Client: The site on my target, a bacterial HIT domain-containing protein, features a phenylalanine in a loop beside a helical stretch. I have a 64-residue minibinder for it.

Target: MADEKKDQHEELGTIMRTRTAEQYQLMQETVRKGICPFCQPEGWKNPPIREGKYWILKFNDFPYKHHRHHLVLVFRKHGNENDVMPISPEAWAEFGEMFQWTITEFGMRGGGLAMRFGHPDFNASTIRHLHAHIQEPDLTGPAKATFAKDRGPEEEARRVARLASFEDQQGGNVK

Starting binder: SIEEIKEELYLVFIQILNFFVEQGGDYEQMEIDEEGVTEEAMRELMSLFDRFYELAEELEEAEQ

Computed backbone of the complex, before any changes:
């Protein structure tokens, strides 16, 4: 009985994992079509705390478990899939000022700064709109940032094929 | 109608992200510890996936 329940749970989990991988791709395409959580400020649960020329600071609407503070710096420009790092020196300067302000304003004791950038195969982000996570753990459990994930054999084969195509388009050192 | 489809699609998008957060997972990578997820929760998530797909199809048709 316990083994049968575990087997049924594992079977359903396998289906969920397969469907989740498919959903991940669909959601990325939907974001490209303008259904992007960061492009629709009217829908934000947490309003902007500060608004700069290049960045908006806000509390994350989807804070991870085990965080005392979890904020995001949202780049104002949605971005371009062909531009790996669209942040100008001036935008970096504002980023630094806003990050330092955040640490001071919220009395952050420590934490991590994580920005997923570039092609989604390399950053595993569902939301391609450029943003940085400012994460202070609350020490009740692990506070994580991951940039790649295990996608199972079928999706991994698709990823490998896309990676090979990407390298062919780059032509090694020739364009 | 396109605006209504987009609004509903956005809401389902948000519901999916909240599911991963509520299960203690990483919503941006859509990862969770499956042993900690009940069968009812798994079916709820897949129902949200079905609804998302339906709305995405409706949006594509409406934009043509």
């Amino acid at each position: 009985m316990a083994d049968e329940k575990k087997d049924q749970h594992e079977e359903l989990g396998t289906i969920m994992r397969t469907r989740t991988a498919e959903q991940y791709q669909l959601m990325q395409e939907t974001v490209r079509k303008g259904i992007c959580p960061f492009c629709q400020p009217e829908g934000w649960k947490n309003p902007p705390i500060r608004e700069g020329k290049y960045w908006i600071l806000k509390f994350n609407d989807f804070p991870y478990k085990h965080h005392r503070h979890h904020l995001v710096l949202v780049f104002r420009k949605h971005g371009n899939e062909n531009d790996v790092m669209p942040i100008s020196p001036e935008a970096w300067a504002e980023f630094g000022e806003m990050f330092q302000w955040t640490i001071t304003e919220f009395g952050m004791r420590g934490g991590g700064l994580a920005m997923r950038f570039g092609h989604p195969d390399f950053n595993a982000s569902t939301i391609r709109h450029l943003h940085a996570h400012i994460q202070e753990p609350d020490l009740t459990g692990p506070a994580k940032a991951t940039f790649a994930k295990d996608r199972g054999p079928e999706e991994e084969a698709r990823r490998v094929a896309r990676l090979a195509s990407f390298e062919d388009q780059q032509g090694g050192n020739v364009k | 109608s396109i605006e209504e489809i987009k609004e509903e699609l956005y809401l389902v998008f948000i519901q999916i992200l909240n599911f991963f957060v509520e299960q203690g997972g990483d919503y941006e990578q859509m990862e969770i510890d499956e042993e900690g997820v009940t069968e009812e929760a798994m079916r709820e998530l897949m129902s949200l996936f079905d609804r998302f797909y339906e709305l995405a199809e409706e949006l594509e048709e409406a934009e043509q």

Consultant: That is the target's Phe62, which the binder's first helix lies against. Every structure and binding effect we discuss is computed, not measured.

Client: What does Y10L do, in the binder's first helix?

Consultant: Computed binding goes down. Tyr10 touches the target's Gln40 and hydrogen-bonds to the Gly43 backbone. Leucine reaches Ile35, Pro37 and Gln40 but cannot make that bond, so the tyrosine's reach or hydroxyl may matter.

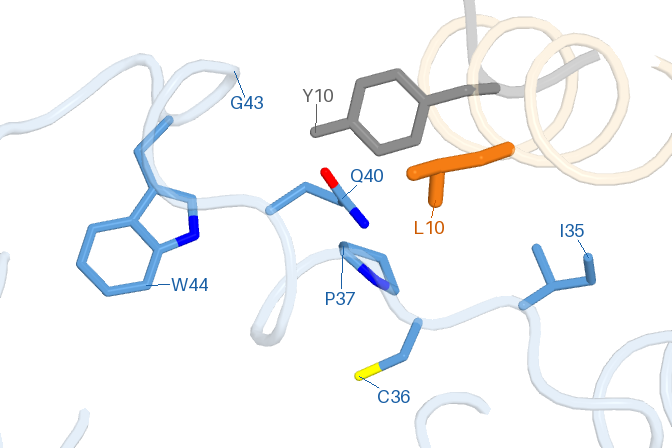
Y10L near the target's Gln40 and Gly43, with the old side chain gray, the new one orange and target residues blue. Dashes in these pictures mark polar contacts in a single prediction; the description keeps to bonds found in a majority of the models.

Client: And E34Q, in the binder's connecting loop?

Consultant: It takes computed binding down. Glu34 lies against the target's Met16 and forms a salt bridge with Arg17. Neutral glutamine bonds to the Gly13 backbone instead, apparently a poor trade for the charge pair.

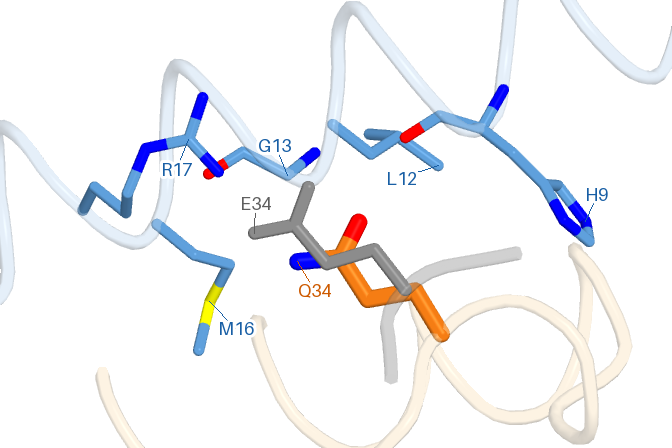
E34Q beside the target's Gly13, Met16 and Arg17.

Client: What about I14L, in the first helix?

Consultant: Computed binding goes up, and this variant becomes the parent sequence, the baseline for comparison. Leucine keeps isoleucine's contact with the target's Phe62 and adds Pro37. Branching farther from the backbone may help it span both rings. The binder's Tyr27 also gains a hydrogen bond to the target's Asn60.

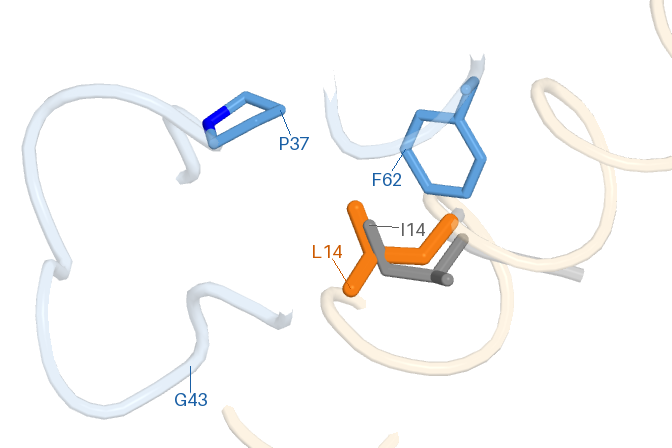
I14L with the target's Pro37 and Phe62.

Client: How does Y10F fare?

Consultant: Computed binding goes down sharply, and no reliable pose emerges. Only the hydroxyl is removed, yet in this parent Tyr10 simply rests against the target's Ile35, Pro37 and Gln40. Those contacts don't explain the loss.

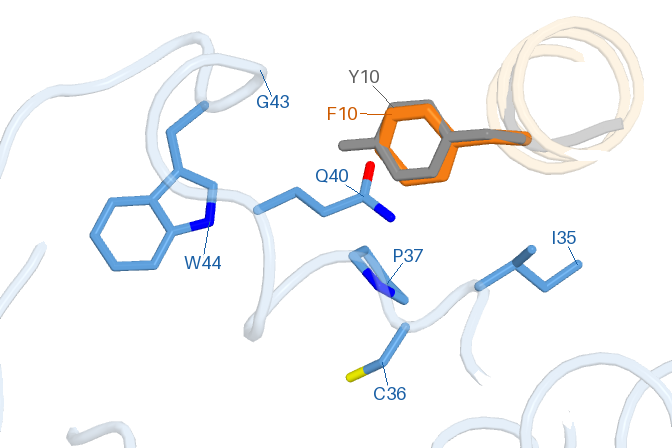
Y10F near the target's Ile35, Pro37 and Gln40.

Client: Suppose the loop takes E34V?

Consultant: Down goes computed binding. Valine touches the target's Gly13, Met16 and Arg17 but cannot form a salt bridge. Glutamine loses that bridge too, which suggests the negative charge is what counts.

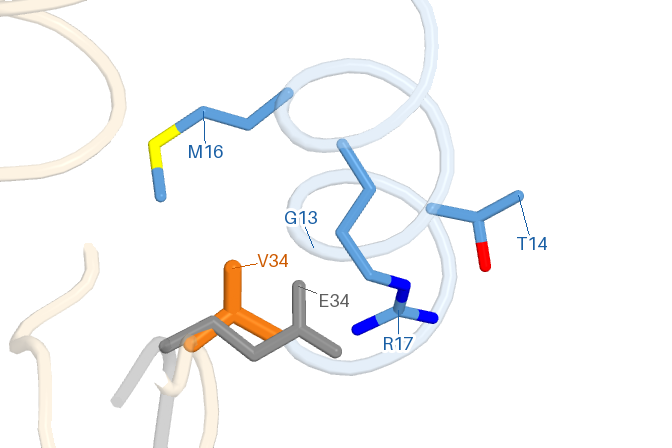
E34V beside the target's Gly13, Met16 and Arg17.

Client: What of V21A, late in the first helix?

Consultant: With alanine, computed binding goes down. Valine touches the target's Phe62 and Tyr64, while alanine reaches only Phe62, probably leaving this aromatic patch less well covered.

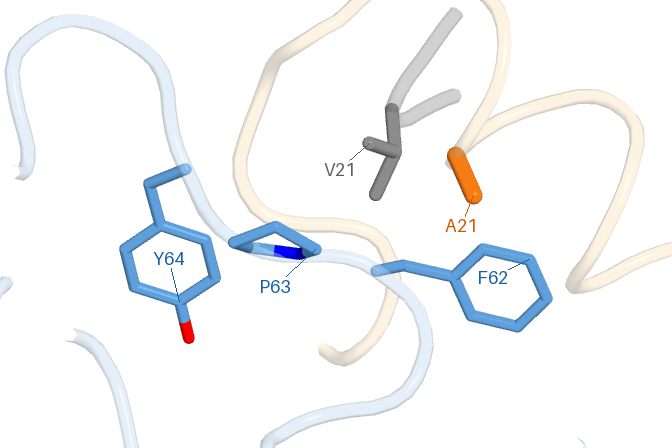
V21A with the target's Phe62 and Tyr64.

Client: And M30H, in the loop?

Consultant: Computed binding goes down steeply, without a dependable pose. Met30 nestles among the target's Thr20, Gln23, Tyr24, Met27 and Thr126. A rigid, polar ring may fit poorly where a nonpolar chain sat.

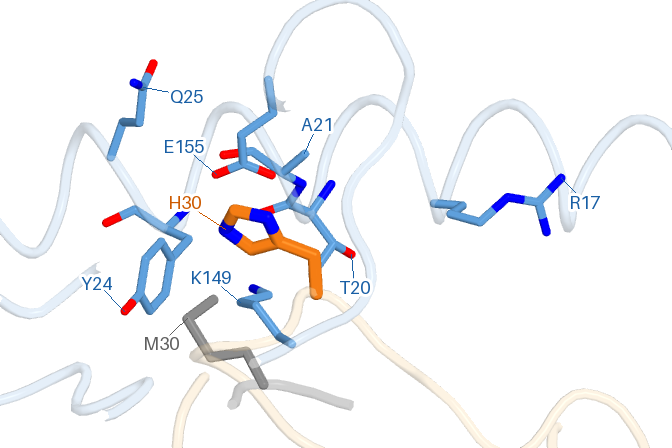
M30H laid onto the parent's pose, near the target's Thr20 and Tyr24.

Client: What does E39M do, in the second helix?

Consultant: It sends computed binding far down and leaves the binder's placement uncertain. Glu39 touches the target's Leu12, which methionine ought to suit, so that contact offers no explanation.

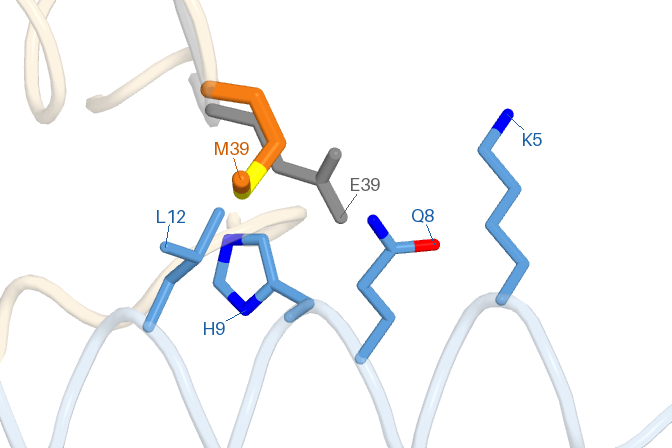
E39M laid onto the parent's pose, near the target's His9 and Leu12.

Client: How about F13V, in the first helix?

Consultant: Computed binding goes a long way down, and the pose shifts. Phe13 sits among the target's Met27, Val31, Pro37 and Ile127, whereas valine touches only Thr30. It seems too small to fill this hydrophobic pocket.

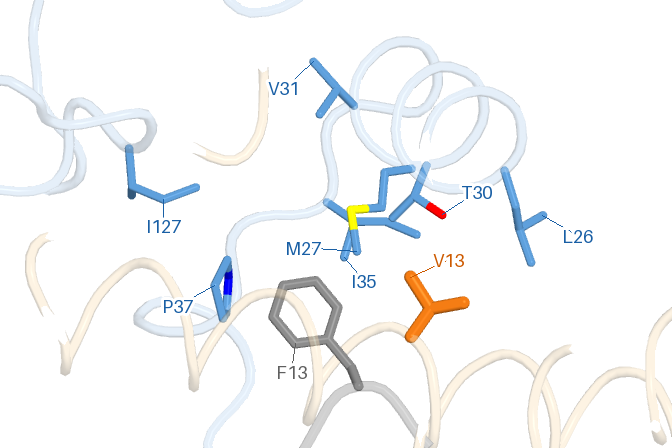
F13V with the target's Met27, Thr30, Val31, Pro37 and Ile127.

Client: And F49G, in the second helix?

Consultant: Computed binding goes down heavily. The ring covers the target's Arg19, Thr20 and Gln23, while glycine only grazes Gln23. Losing that cover probably hurts, and glycine may also loosen the helix.

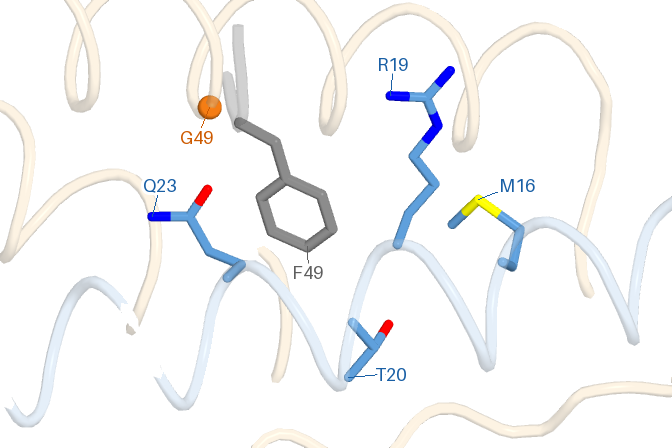
F49G opposite the target's Arg19, Thr20 and Gln23.

Client: What happens with G25V, in the loop?

Consultant: It drives computed binding far down, with no trustworthy pose. Gly25 hardly meets the target, just brushing Tyr64, so contacts say little. The loop may need a backbone turn that glycine allows and valine resists.

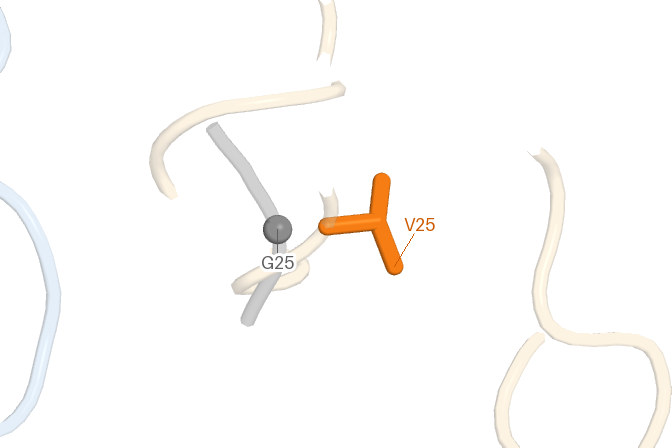
G25V laid onto the parent's pose, with no target residue close enough to draw.

Client: And Q29T, further along the loop?

Consultant: Computed binding goes up, so the parent sequence now carries Thr29. Threonine gives up contact with the target's Ala124 and a hydrogen bond to the Ala148 backbone. It lies against Thr146 and Lys149, keeping its own backbone bond to Lys149. The shorter, branched side chain may steady the loop.

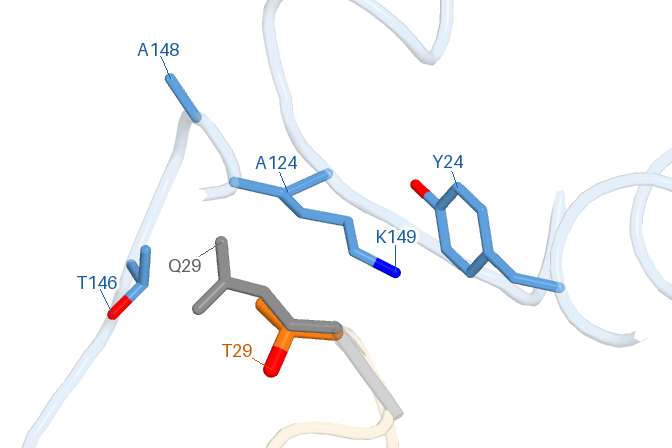
Q29T with the target's Ala124, Thr146, Ala148 and Lys149.

Client: What does F49L bring?

Consultant: Computed binding stays about level, and the parent keeps phenylalanine. Leucine still covers the target's Arg19, Thr20 and Gln23, and adds Met27. Set beside glycine, it suggests that nonpolar bulk matters here more than aromaticity.

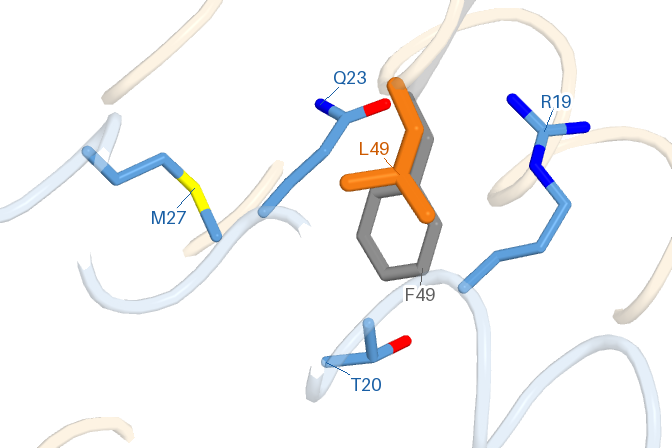
F49L with the target's Arg19, Thr20, Gln23 and Met27.

Client: What about L14A, Y27K and R43I together?

Consultant: Computed binding goes down drastically, and no convincing pose remains. In the parent, Leu14 spans the target's Pro37 and Phe62, and Tyr27 bonds to Asn60 amid Phe62, Tyr64, Ile127 and His133. Arg43, in the second helix, scarcely touches the target's Leu12. Shrinking Leu14 or putting a charge among those rings could each hurt, but the changes can't be separated.

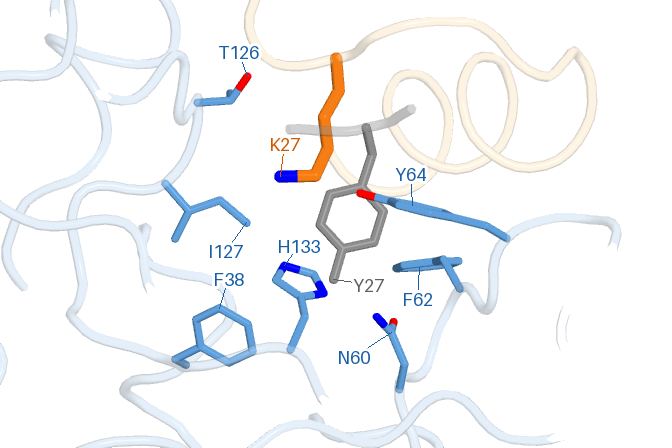
Y27K laid onto the parent's pose, among the target's Asn60, Phe62, Tyr64 and His133.

Client: And E39R?

Consultant: Here computed binding goes down sharply, and the binder adopts a different pose. Glu39 touches the target's His9 and Leu12 and bonds to the His9 backbone, while arginine merely skims Glu4 and Gln8. Given methionine's result, glutamate itself seems preferred, though the reason is unclear.

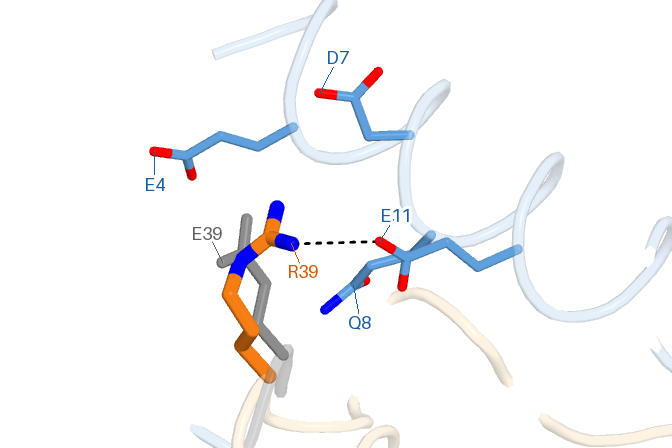
E39R near the target's Glu4 and Gln8, with the old binder laid onto the new pose.

Client: How do K6R, M30L and Y53E do as a set?

Consultant: They take computed binding up, and all three join the parent sequence. Arg6, in the first helix, touches the target's Ile35 as lysine did. Leu30 keeps Thr20 and Tyr24 but loses methionine's other contacts. In the second helix, Glu53 trades tyrosine's contact with the target's Leu26 for a salt bridge to Arg19, though the like-charged Glu22 is close. That bridge may help, but no single change can be credited.

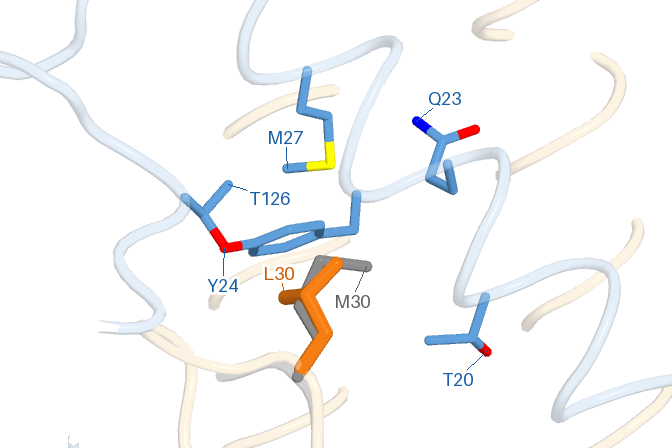
M30L with the target's Thr20, Gln23, Tyr24 and Met27.

Client: And Y10L with L45Y and F52M?

Consultant: Together they bring computed binding down. Leu10 adds the target's Pro37 to Ile35 and Gln40. In the second helix, Tyr45 keeps Met16, reaches Gln23 and hydrogen-bonds to Thr20, while Met52 keeps Leu26, Met27 and Thr30 but loses Gln23. Y10L alone was unfavorable in an earlier parent and may contribute, but the other changes are not tested separately.

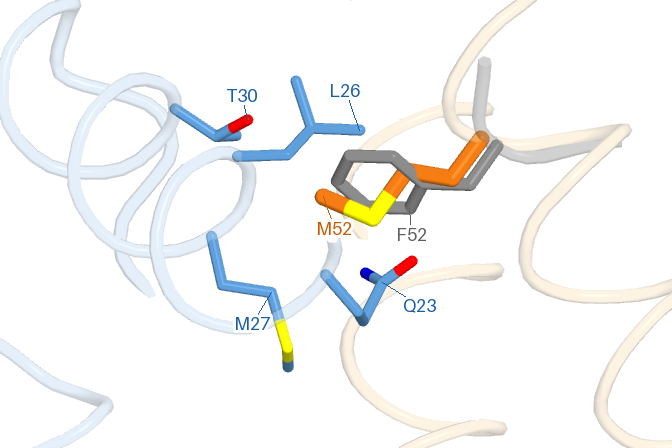
F52M with the target's Gln23, Leu26, Met27 and Thr30.

Client: Which design comes out best overall?

Consultant: The one carrying K6R, I14L, Q29T, M30L and Y53E. Its computed binding is far above the starting binder's, and its interface is predicted with confidence.

Final binder: SIEEIREELYLVFLQILNFFVEQGGDYETLEIDEEGVTEEAMRELMSLFDRFEELAEELEEAEQ

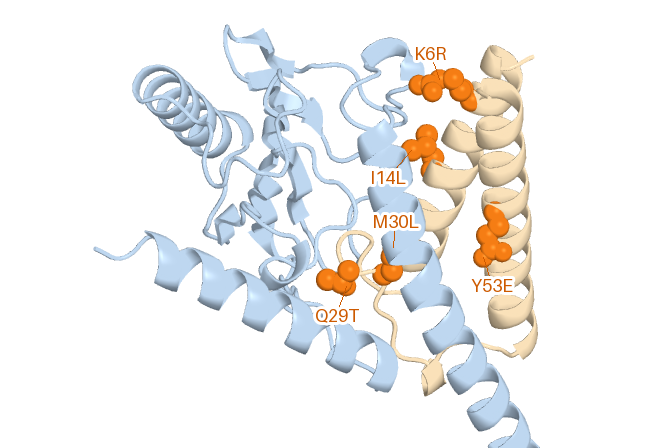
The final complex, with the target pale blue, the binder pale orange and side chains that differ from the start as orange spheres.

Client: So what does this target want from a binder?

Consultant: In the first helix, the predictions favor Phe13 in the pocket by the target's Met27 and Val31, Leu14 across Pro37 and Phe62, Val21 against Phe62 and Tyr64, and Tyr10 beside Ile35 and Gln40.

In the loop, they favor Gly25, a compact Thr29, leucine or methionine at 30, and Glu34 paired with the target's Arg17. The binder's Tyr27 and Glu28 also make modelled hydrogen bonds, to the target's Asn60 and to Ser125, His131 and His133 respectively, though neither is changed alone.

In the second helix, they favor Glu39 and a bulky nonpolar residue at 49, with acids at 50 and 53 facing the target's Arg19 in the best design. They argue against shrinking 13 or 21, stripping the side chain from 49, putting valine at 25 or histidine at 30, and replacing Tyr10, Glu34 or Glu39.